# Fitting a minibinder to catalase peroxidase

How does a protein grip a surface where oily and charged groups lie side by side? This site on catalase peroxidase mixes aromatic and aliphatic side chains with carboxylates, amides and arginine. Covering nonpolar surface is generally favorable, but a polar group deprived of water needs a new partner.

Target sequence: MIDEKNAESFKARILGAGLSVSELVSTAWASASTFRGSDMRGGANGARIRLAPQKDWDVNNPAQLNKVLKKLEAIQEEFNASQKGDKKVSLADLMVLAGCAGVEKAAKAGGVDIKVLFTPGRMDASAEQTDVESFAFLEPAADGWRNYLKIKYSFRTEELLIEKAQLLTLTSPDMTVLDGGIRVLNTNWDGSKHGVFTGSPEVLTNDFFVNLLDLNTAWKPMDDSQEVFDGHDRATGKVKWTGTRVDLVFGSNSELRSLAEVYGSADAKEKFVTDFVAAWNKVMNLDRFDLA

Starting binder, 83 residues: EFRLRYFEDGKLEIEEFATKDDLIDFLDDHNVDYENATEGPFKINSDDIRLKIYAMRHKDTGHLFELTHFLDEDEDPDEDLFR

The two are predicted to dock like this:
């Protein structure tokens, strides 16, 4: 099993591989966030995101995912070939490390030097070890953290975020910080800028909350679907942001707005990053039944 | 209002129900053990958005039936749907 020195070396190699923070964070989130608390299936272990059908899901952005996986596989192959003993690294662990490295880089760029905890021990599953039929439960109908909606059903898009938060066993503060952070890290499934309320994308700051709650911004529906909204400067009328129902729920729902106000305060920058990292680590470890 | 997800014949099926009675009829028809349903690990409860998730199993096969109950204003979130 790899040690802390190996983990730090992998983070450095991953950051030197020409991959953006957005690409690293998106890959780790896509892998780990398949976990479902209803039946305890999914999660990052097994690296099943590299296998059909997961690798082909639109929400995972298959072209971008393939780019990241090729770089990580090269790092895995070089390390494992260089080892004389039994020490190997799994792709599953490298994907989580990639997310950790991306988050650490983004936090440091925002002025907060923080370590994201990593616990090794994930393995790679083969296609033969994978029950493809059970994956149907894992495909998200919605993932609000990536601003993704495949199937709305009769429910509101923001309600589907809350449903997924419960499946990930998240608290309201967890759900809130993950949304604000993942948004500024520029991870929307389709490359859109909805909810990316920052002039410094891929820098981990509380800008999402600061700008969502700016009283000088007036929000109105972009069209009759009322899924996407324009944010206008009240003084000039100029559109400066766009956001989805998921993004705006943190400004309109009473509980979620109270949390957004905490994280959007002038002295909350370090609290936001600290709480984001804790929630991020929770999601990366959801399927680690060996740790609790 | 209710949304049920379950796997049948190699395909994920999704059914919506307006009433508990229609839900129970469907669960009975599909031989689902809702008396031993487990509620999801936590709920987010706010004035505007209230839901609970239940995991249930087919009585013979053990296959998962996953229910989301979207509560309306007069429903008590502390009451177990099936008790």
């Amino acid at each position: 099993m790899i040690d802390e020195k190996n983990a730090e070396s992998f983070k450095a190699r991953i950051l030197g591989a020409g991959l953006s923070v957005s690409e690293l964070v998106s890959t780790a989130w896509a892998s780990a966030s398949t976990f479902r608390g209803s039946d305890m299936r999914g999660g990052a272990n097994g690296a099943r995101i590299r296998l059909a059908p997961q690798k082909d899901w639109d929400v995972n952005n298959p072209a971008q995912l393939n780019k990241v996986l090729k770089k990580l596989e090269a790092i895995q192959e070089e390390f494992n070939a260089s080892q004389k003993g039994d020490k190997k690294v799994s792709l599953a662990d490298l994907m989580v490390l990639a997310g950790c490295a991306g988050v650490e880089k983004a936090a440091k760029a925002g002025g907060v030097d923080i370590k994201v905890l990593f616990t090794p021990g994930r393995m790679d599953a083969s296609a033969e070890q994978t029950d493809v039929e059970s994956f149907a439960f894992l495909e998200p109908a919605a993932d609000g953290w990536r601003n993704y909606l495949k199937i709305k059903y009769s429910f509101r898009t923001e309600e589907l975020l809350i449903e997924k938060a419960q499946l990930l066993t998240l608290t309201s503060p967890d759900m809130t910080v993950l949304d604000g952070g993942i948004r500024v890290l520029n991870t929307n499934w389709d490359g859109s800028k909805h909810g990316v309320f920052t002039g410094s994308p891929e820098v981990l700051t509380n800008d999402f909350f600061v700008n969502l709650l700016d009283l000088n911004t007036a929000w109105k529906p972009m069209d009759d679907s009322q899924e996407v909204f324009d944010g206008h400067d009240r003084a000039t009328g100029k559109v400066k942001w766009t956001g989805t129902r998921v993004d705006l729920v943190f400004g309109s729902n009473s509980e979620l707005r109270s949390l957004a106000e905490v994280y959007g305060s002038a002295d909350a920058k370090e609290k936001f990053v600290t709480d984001f990292v804790a929630a991020w680590n929770k999601v990366m470890n959801l399927d680690r039944f060996d740790l609790a | 209002e209710f949304r049920l997800r379950y796997f049948e014949d190699g395909k994920l099926e999704i059914e919506e129900f307006a009433t508990k009675d229609d839900l129970i009829d469907f669960l009975d028809d599909h031989n689902v053990d809702y008396e031993n349903a487990t509620e999801g690990p936590f709920k987010i409860n706010s004035d505007d958005i209230r839901l609970k998730i239940y995991a249930m199993r087919h009585k013979d096969t053990g296959h998962l039936f996953e229910l989301t109950h979207f509560l309306d204003e007069d429903e008590d979130p502390d009451e177990d749907l099936f008790r």

All structures and mutational effects here are inferred from computational predictions, and none is measured. Each mutant is built on and compared with the current lead, initially the starting binder.

## The binder's loop and first two strands

Q: What would you expect from F42→S in the binder's loop?

A: Expect stronger binding, probably. Phenylalanine only grazes target Q166, whereas serine hydrogen bonds to it, suggesting that this amide prefers a polar neighbor. Nearby, binder K43 settles against target T171, and binder I44 trades target M175 for Q166. This mutant becomes the current lead.

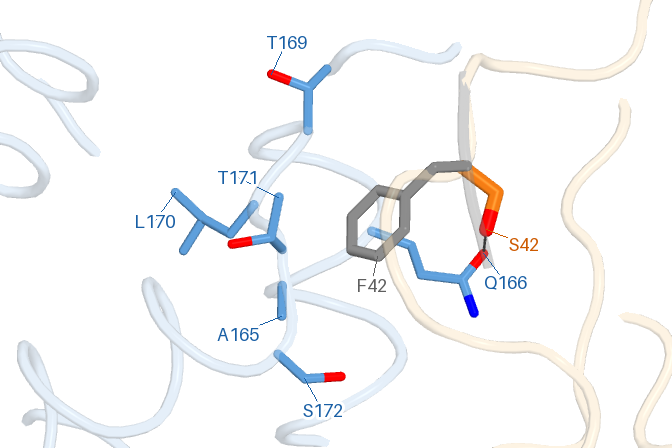
F42→S, with the old side chain gray, the new one orange, and target residues including Q166, T169 and T171 blue. These views use one predicted model apiece and draw its polar contacts as dashes; the description keeps to bonds found in a majority of the models.

Q: Does F2→Y in strand 1, together with I14→R in strand 2, tend to improve or spoil binding?

A: It seems to do neither in the prediction. Position 2 loses a faint contact with target F155, while arginine rests against target Y153, which isoleucine only brushed. Both positions look peripheral, and neither mutation is kept.

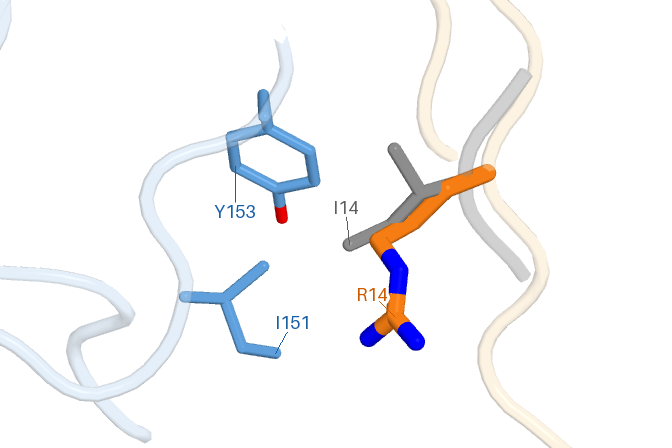
I14→R beside target I151 and Y153.

## Strands 3 and 4 against the target helix

Q: Is this binder improved by L51→Y in strand 3?

A: It appears not; predicted binding worsens sharply. Leucine lies against I162, E163 and Q166 of a target helix, and its backbone hydrogen bonds to Q166. Tyrosine may be too bulky here, but the mutant yields no reliable bound structure to inspect.

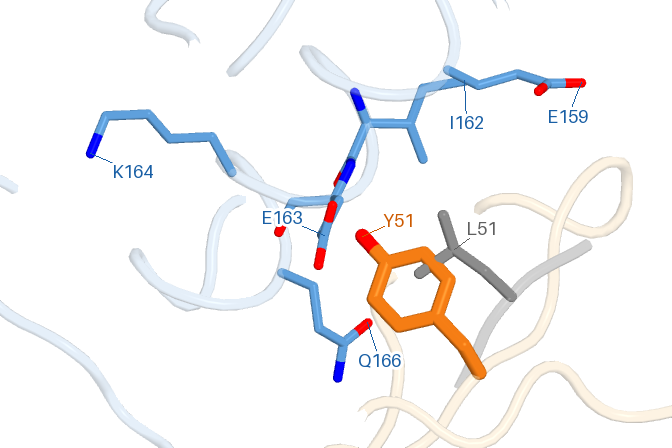
L51→Y near target I162, E163 and Q166.

Q: For L51→N, in which direction does binding move, if any?

A: Steeply downward, the prediction says, again with no trustworthy placement of the binder. Asparagine is close to leucine in size but polar, so bulk alone cannot explain both results. The helix plausibly needs leucine's shape and its nonpolar surface together. L51 stays.

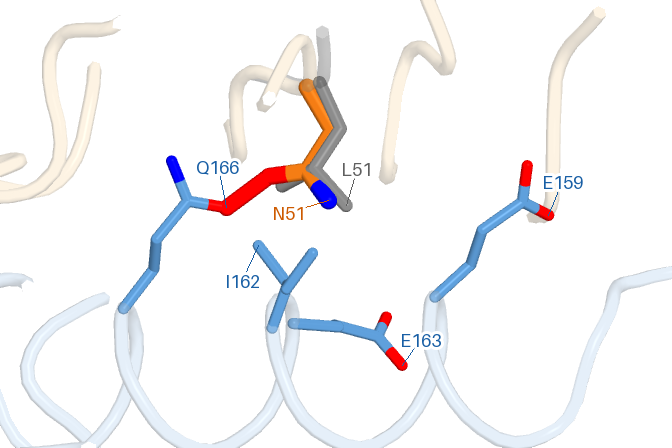
L51→N near target E159, I162, E163 and Q166.

Q: Could T68→H in strand 4 boost binding?

A: No, it is predicted to reduce binding greatly. Threonine touches and hydrogen bonds to target E163, but so does histidine, so these contacts do not explain the drop. Binder E16 loses contact with target F155, perhaps because the larger ring shifts the fit. T68 stays.

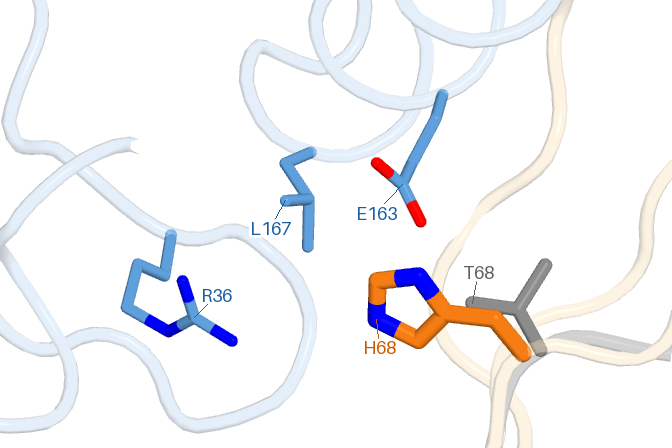
T68→H with target R36, E163 and L167.

## Across the face of the sheet

Q: Is R3→L in strand 1 likely to gain or lose affinity?

A: Likely to gain, by a large computed margin. Leucine keeps arginine's contact with target F155 but gives up its salt bridge to target E163. Meanwhile binder R5 comes to rest on target R36 and F137, hydrogen bonding to the F137 backbone. A nonpolar neighbor for the F155 ring and a better seated R5 may outweigh the lost ion pair. This mutant becomes the current lead.

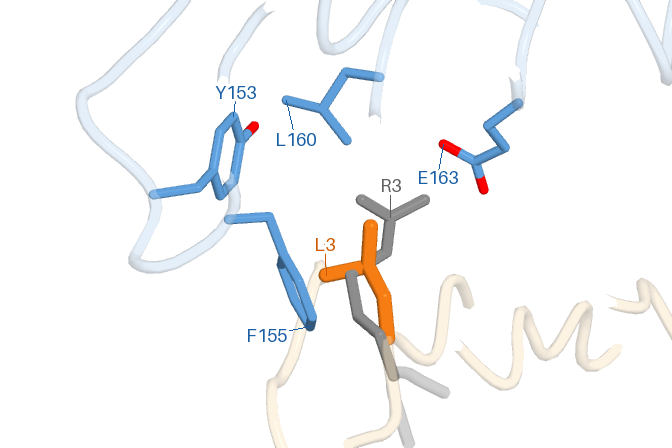
R3→L among target Y153, F155, L160 and E163.

Q: What would you expect from L64→F in strand 4?

A: Expect roughly unchanged binding. Phenylalanine retains contact with target D39 and F137 and adds S38, while binder R57 loses its salt bridge to D39. Gain and loss may cancel, and L64 stays.

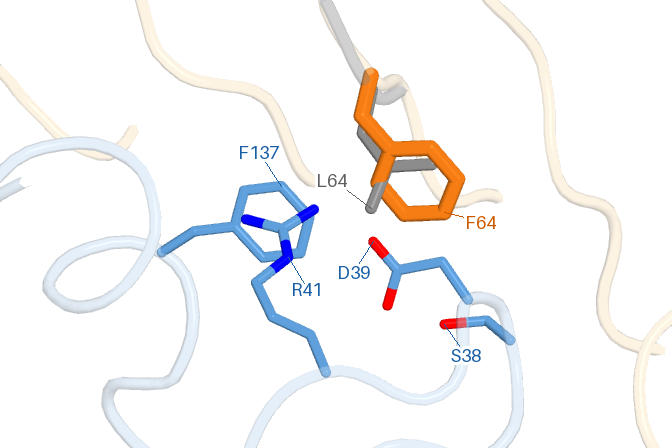
L64→F near target S38, D39 and F137.

Q: Does E66→Q, on the same strand, tend to improve or spoil binding?

A: It tends to spoil it badly, as modelled. Glutamine preserves the hydrogen bond to target S38 but, being neutral, loses the salt bridge to target R36. Binder R5 also leaves R36 and the target's F137 backbone to pair with target E163. Glutamate's charge probably helps the two arginines tolerate each other, and E66 stays.

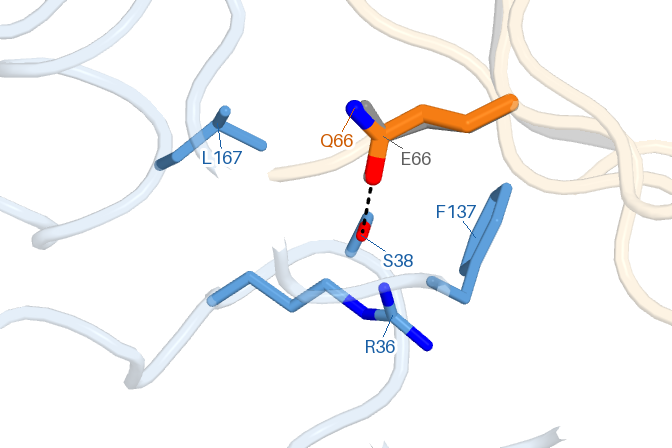
E66→Q with target R36, S38, F137 and L167.

## The loop and strand 1

Q: Is the binder improved by the loop mutations K43→G and D47→S?

A: It appears not; predicted binding hardly changes. Glycine gives up lysine's contacts with target T169 and T171, but binder I44 takes over the backbone hydrogen bond to target Q166. Serine removes a negative charge near target E255 while losing a backbone hydrogen bond to it. These trades may balance, and neither mutation is kept.

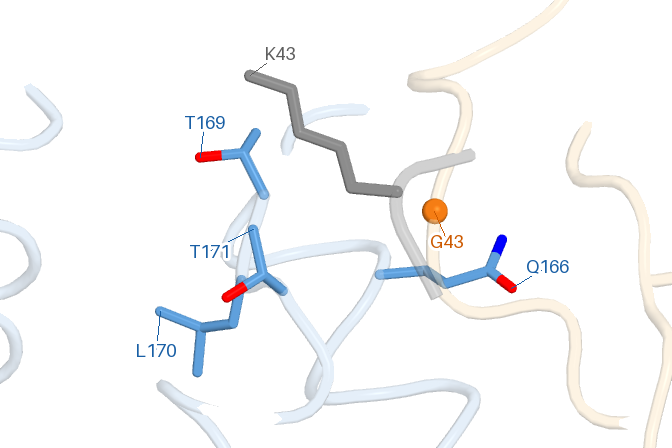
K43→G beside target Q166, T169, L170 and T171.

Q: For G40→V in the loop, which way does binding move, if at all?

A: Upward: predicted binding improves. Glycine has no lasting contact, whereas valine nestles against target G37 and S38 and its backbone hydrogen bonds to target Q166. Binder S42 also engages Q166, though binder P41 loses contact with target G37 and T169. Valine probably fills empty space and stiffens the loop. This mutant becomes the current lead.

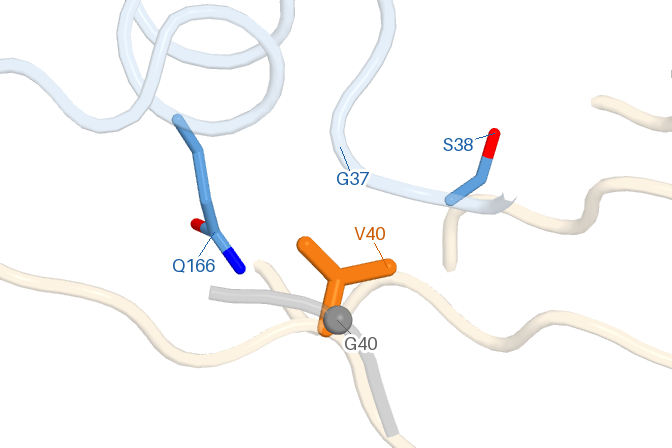
G40→V with target G37, S38 and Q166.

Q: Could Y6→M in strand 1, with D47→R in the loop, boost binding?

A: No, computed binding stays about level. Either residue at position 6 merely skims target F137. Arginine might seem a natural partner for target E255, but it gains a backbone hydrogen bond there and no salt bridge, while binder S46 loses its bond to target N253. The current lead stands.

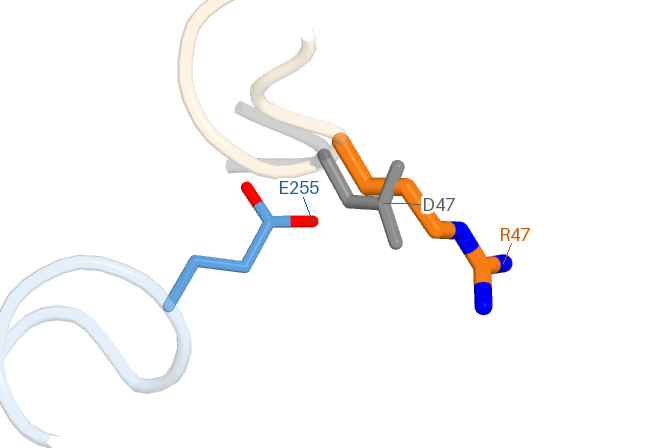
D47→R beside target E255.

Q: Is K43→H likely to gain or lose affinity?

A: Likely neither; predicted affinity holds. Histidine keeps contact with target T171, adds T169, and avoids lysine's like-charge encounter with target K282. This position seems tolerant, and K43 stays.

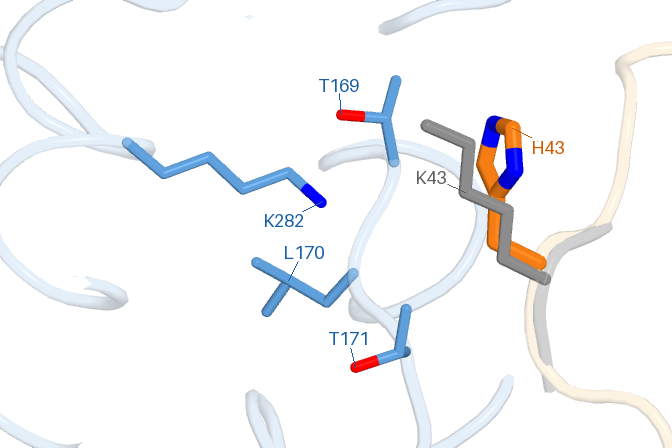
K43→H near target T169, T171 and K282.

Q: What would you expect from E1→G at the start of strand 1, combined with S46→L in the loop?

A: Expect stronger binding, probably. Position 1 only brushes target F155 either way. Position 46 exchanges hydrogen bonds to target N253 and E255 for packing against I162, E255 and L256. Covering this nonpolar patch is a plausible explanation, but neither mutation is tested alone, so the credit belongs to the pair. Both enter the current lead.

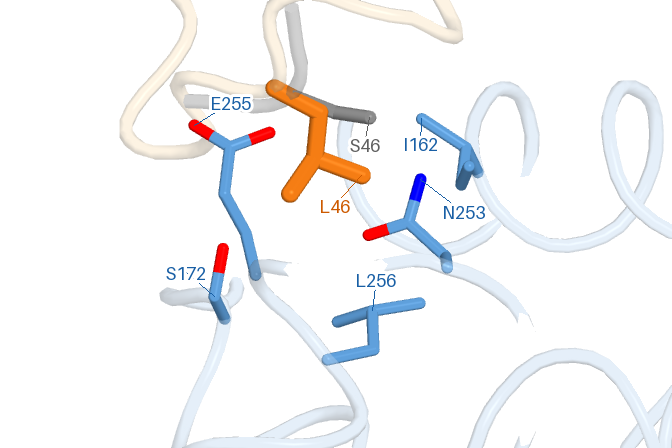
S46→L among target I162, N253, E255 and L256.

Q: Does F7→N in strand 1 tend to improve or spoil binding?

A: The prediction suggests neither. Phenylalanine leans on target E133 and A136, while asparagine hydrogen bonds to the E133 backbone, perhaps an even exchange. F7 stays.

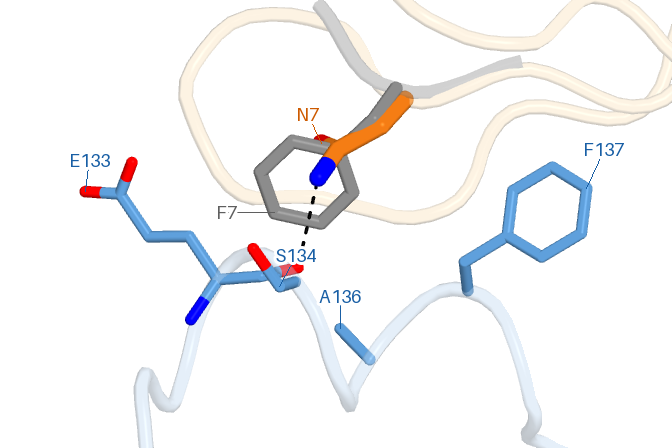
F7→N near target E133, A136 and F137.

Q: Is the binder improved by F7→V?

A: It appears not; modelled binding is about the same. Valine retains contact with target E133 and A136 and also reaches F137. With aromatic, polar and branched side chains faring alike, position 7 seems undemanding. The current lead stands.

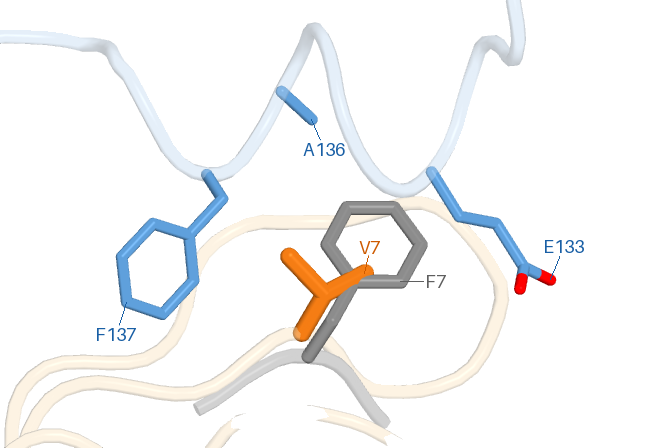
F7→V beside target E133, A136 and F137.

## The whole interface

The best design carries E1→G, R3→L, G40→V, F42→S and S46→L, and is predicted to bind far better than the start.

Its sequence: GFLLRYFEDGKLEIEEFATKDDLIDFLDDHNVDYENATEVPSKINLDDIRLKIYAMRHKDTGHLFELTHFLDEDEDPDEDLFR

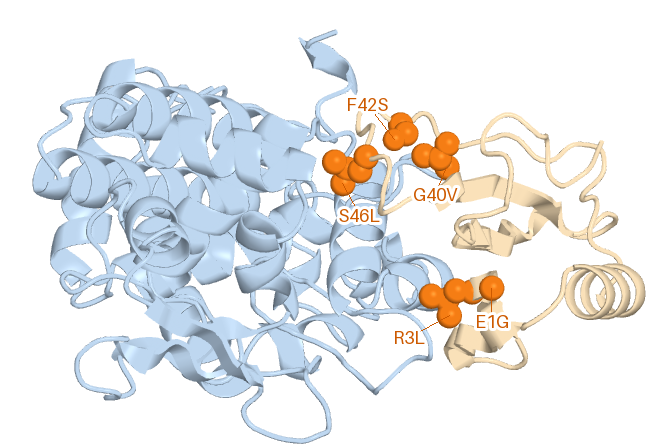
The final complex, with the target pale blue, the binder pale orange, and side chains that differ from the start as orange spheres.

What does this target want? The predictions favor aliphatic binder side chains against its nonpolar patches: L51 on the helix bearing target I162, L3 beside target F155, V40 over target G37 and S38, and possibly L46, tested only alongside G1, near target L256. They also favor specific polar partners: binder S42 for target Q166, a compact T68 for target E163, and a negatively charged E66 for target R36.

Binder positions 7, 43 and 64 tolerate the alternatives tried. The changes the predictions warn against are tyrosine or asparagine at 51, histidine at 68, and loss of the charge at 66.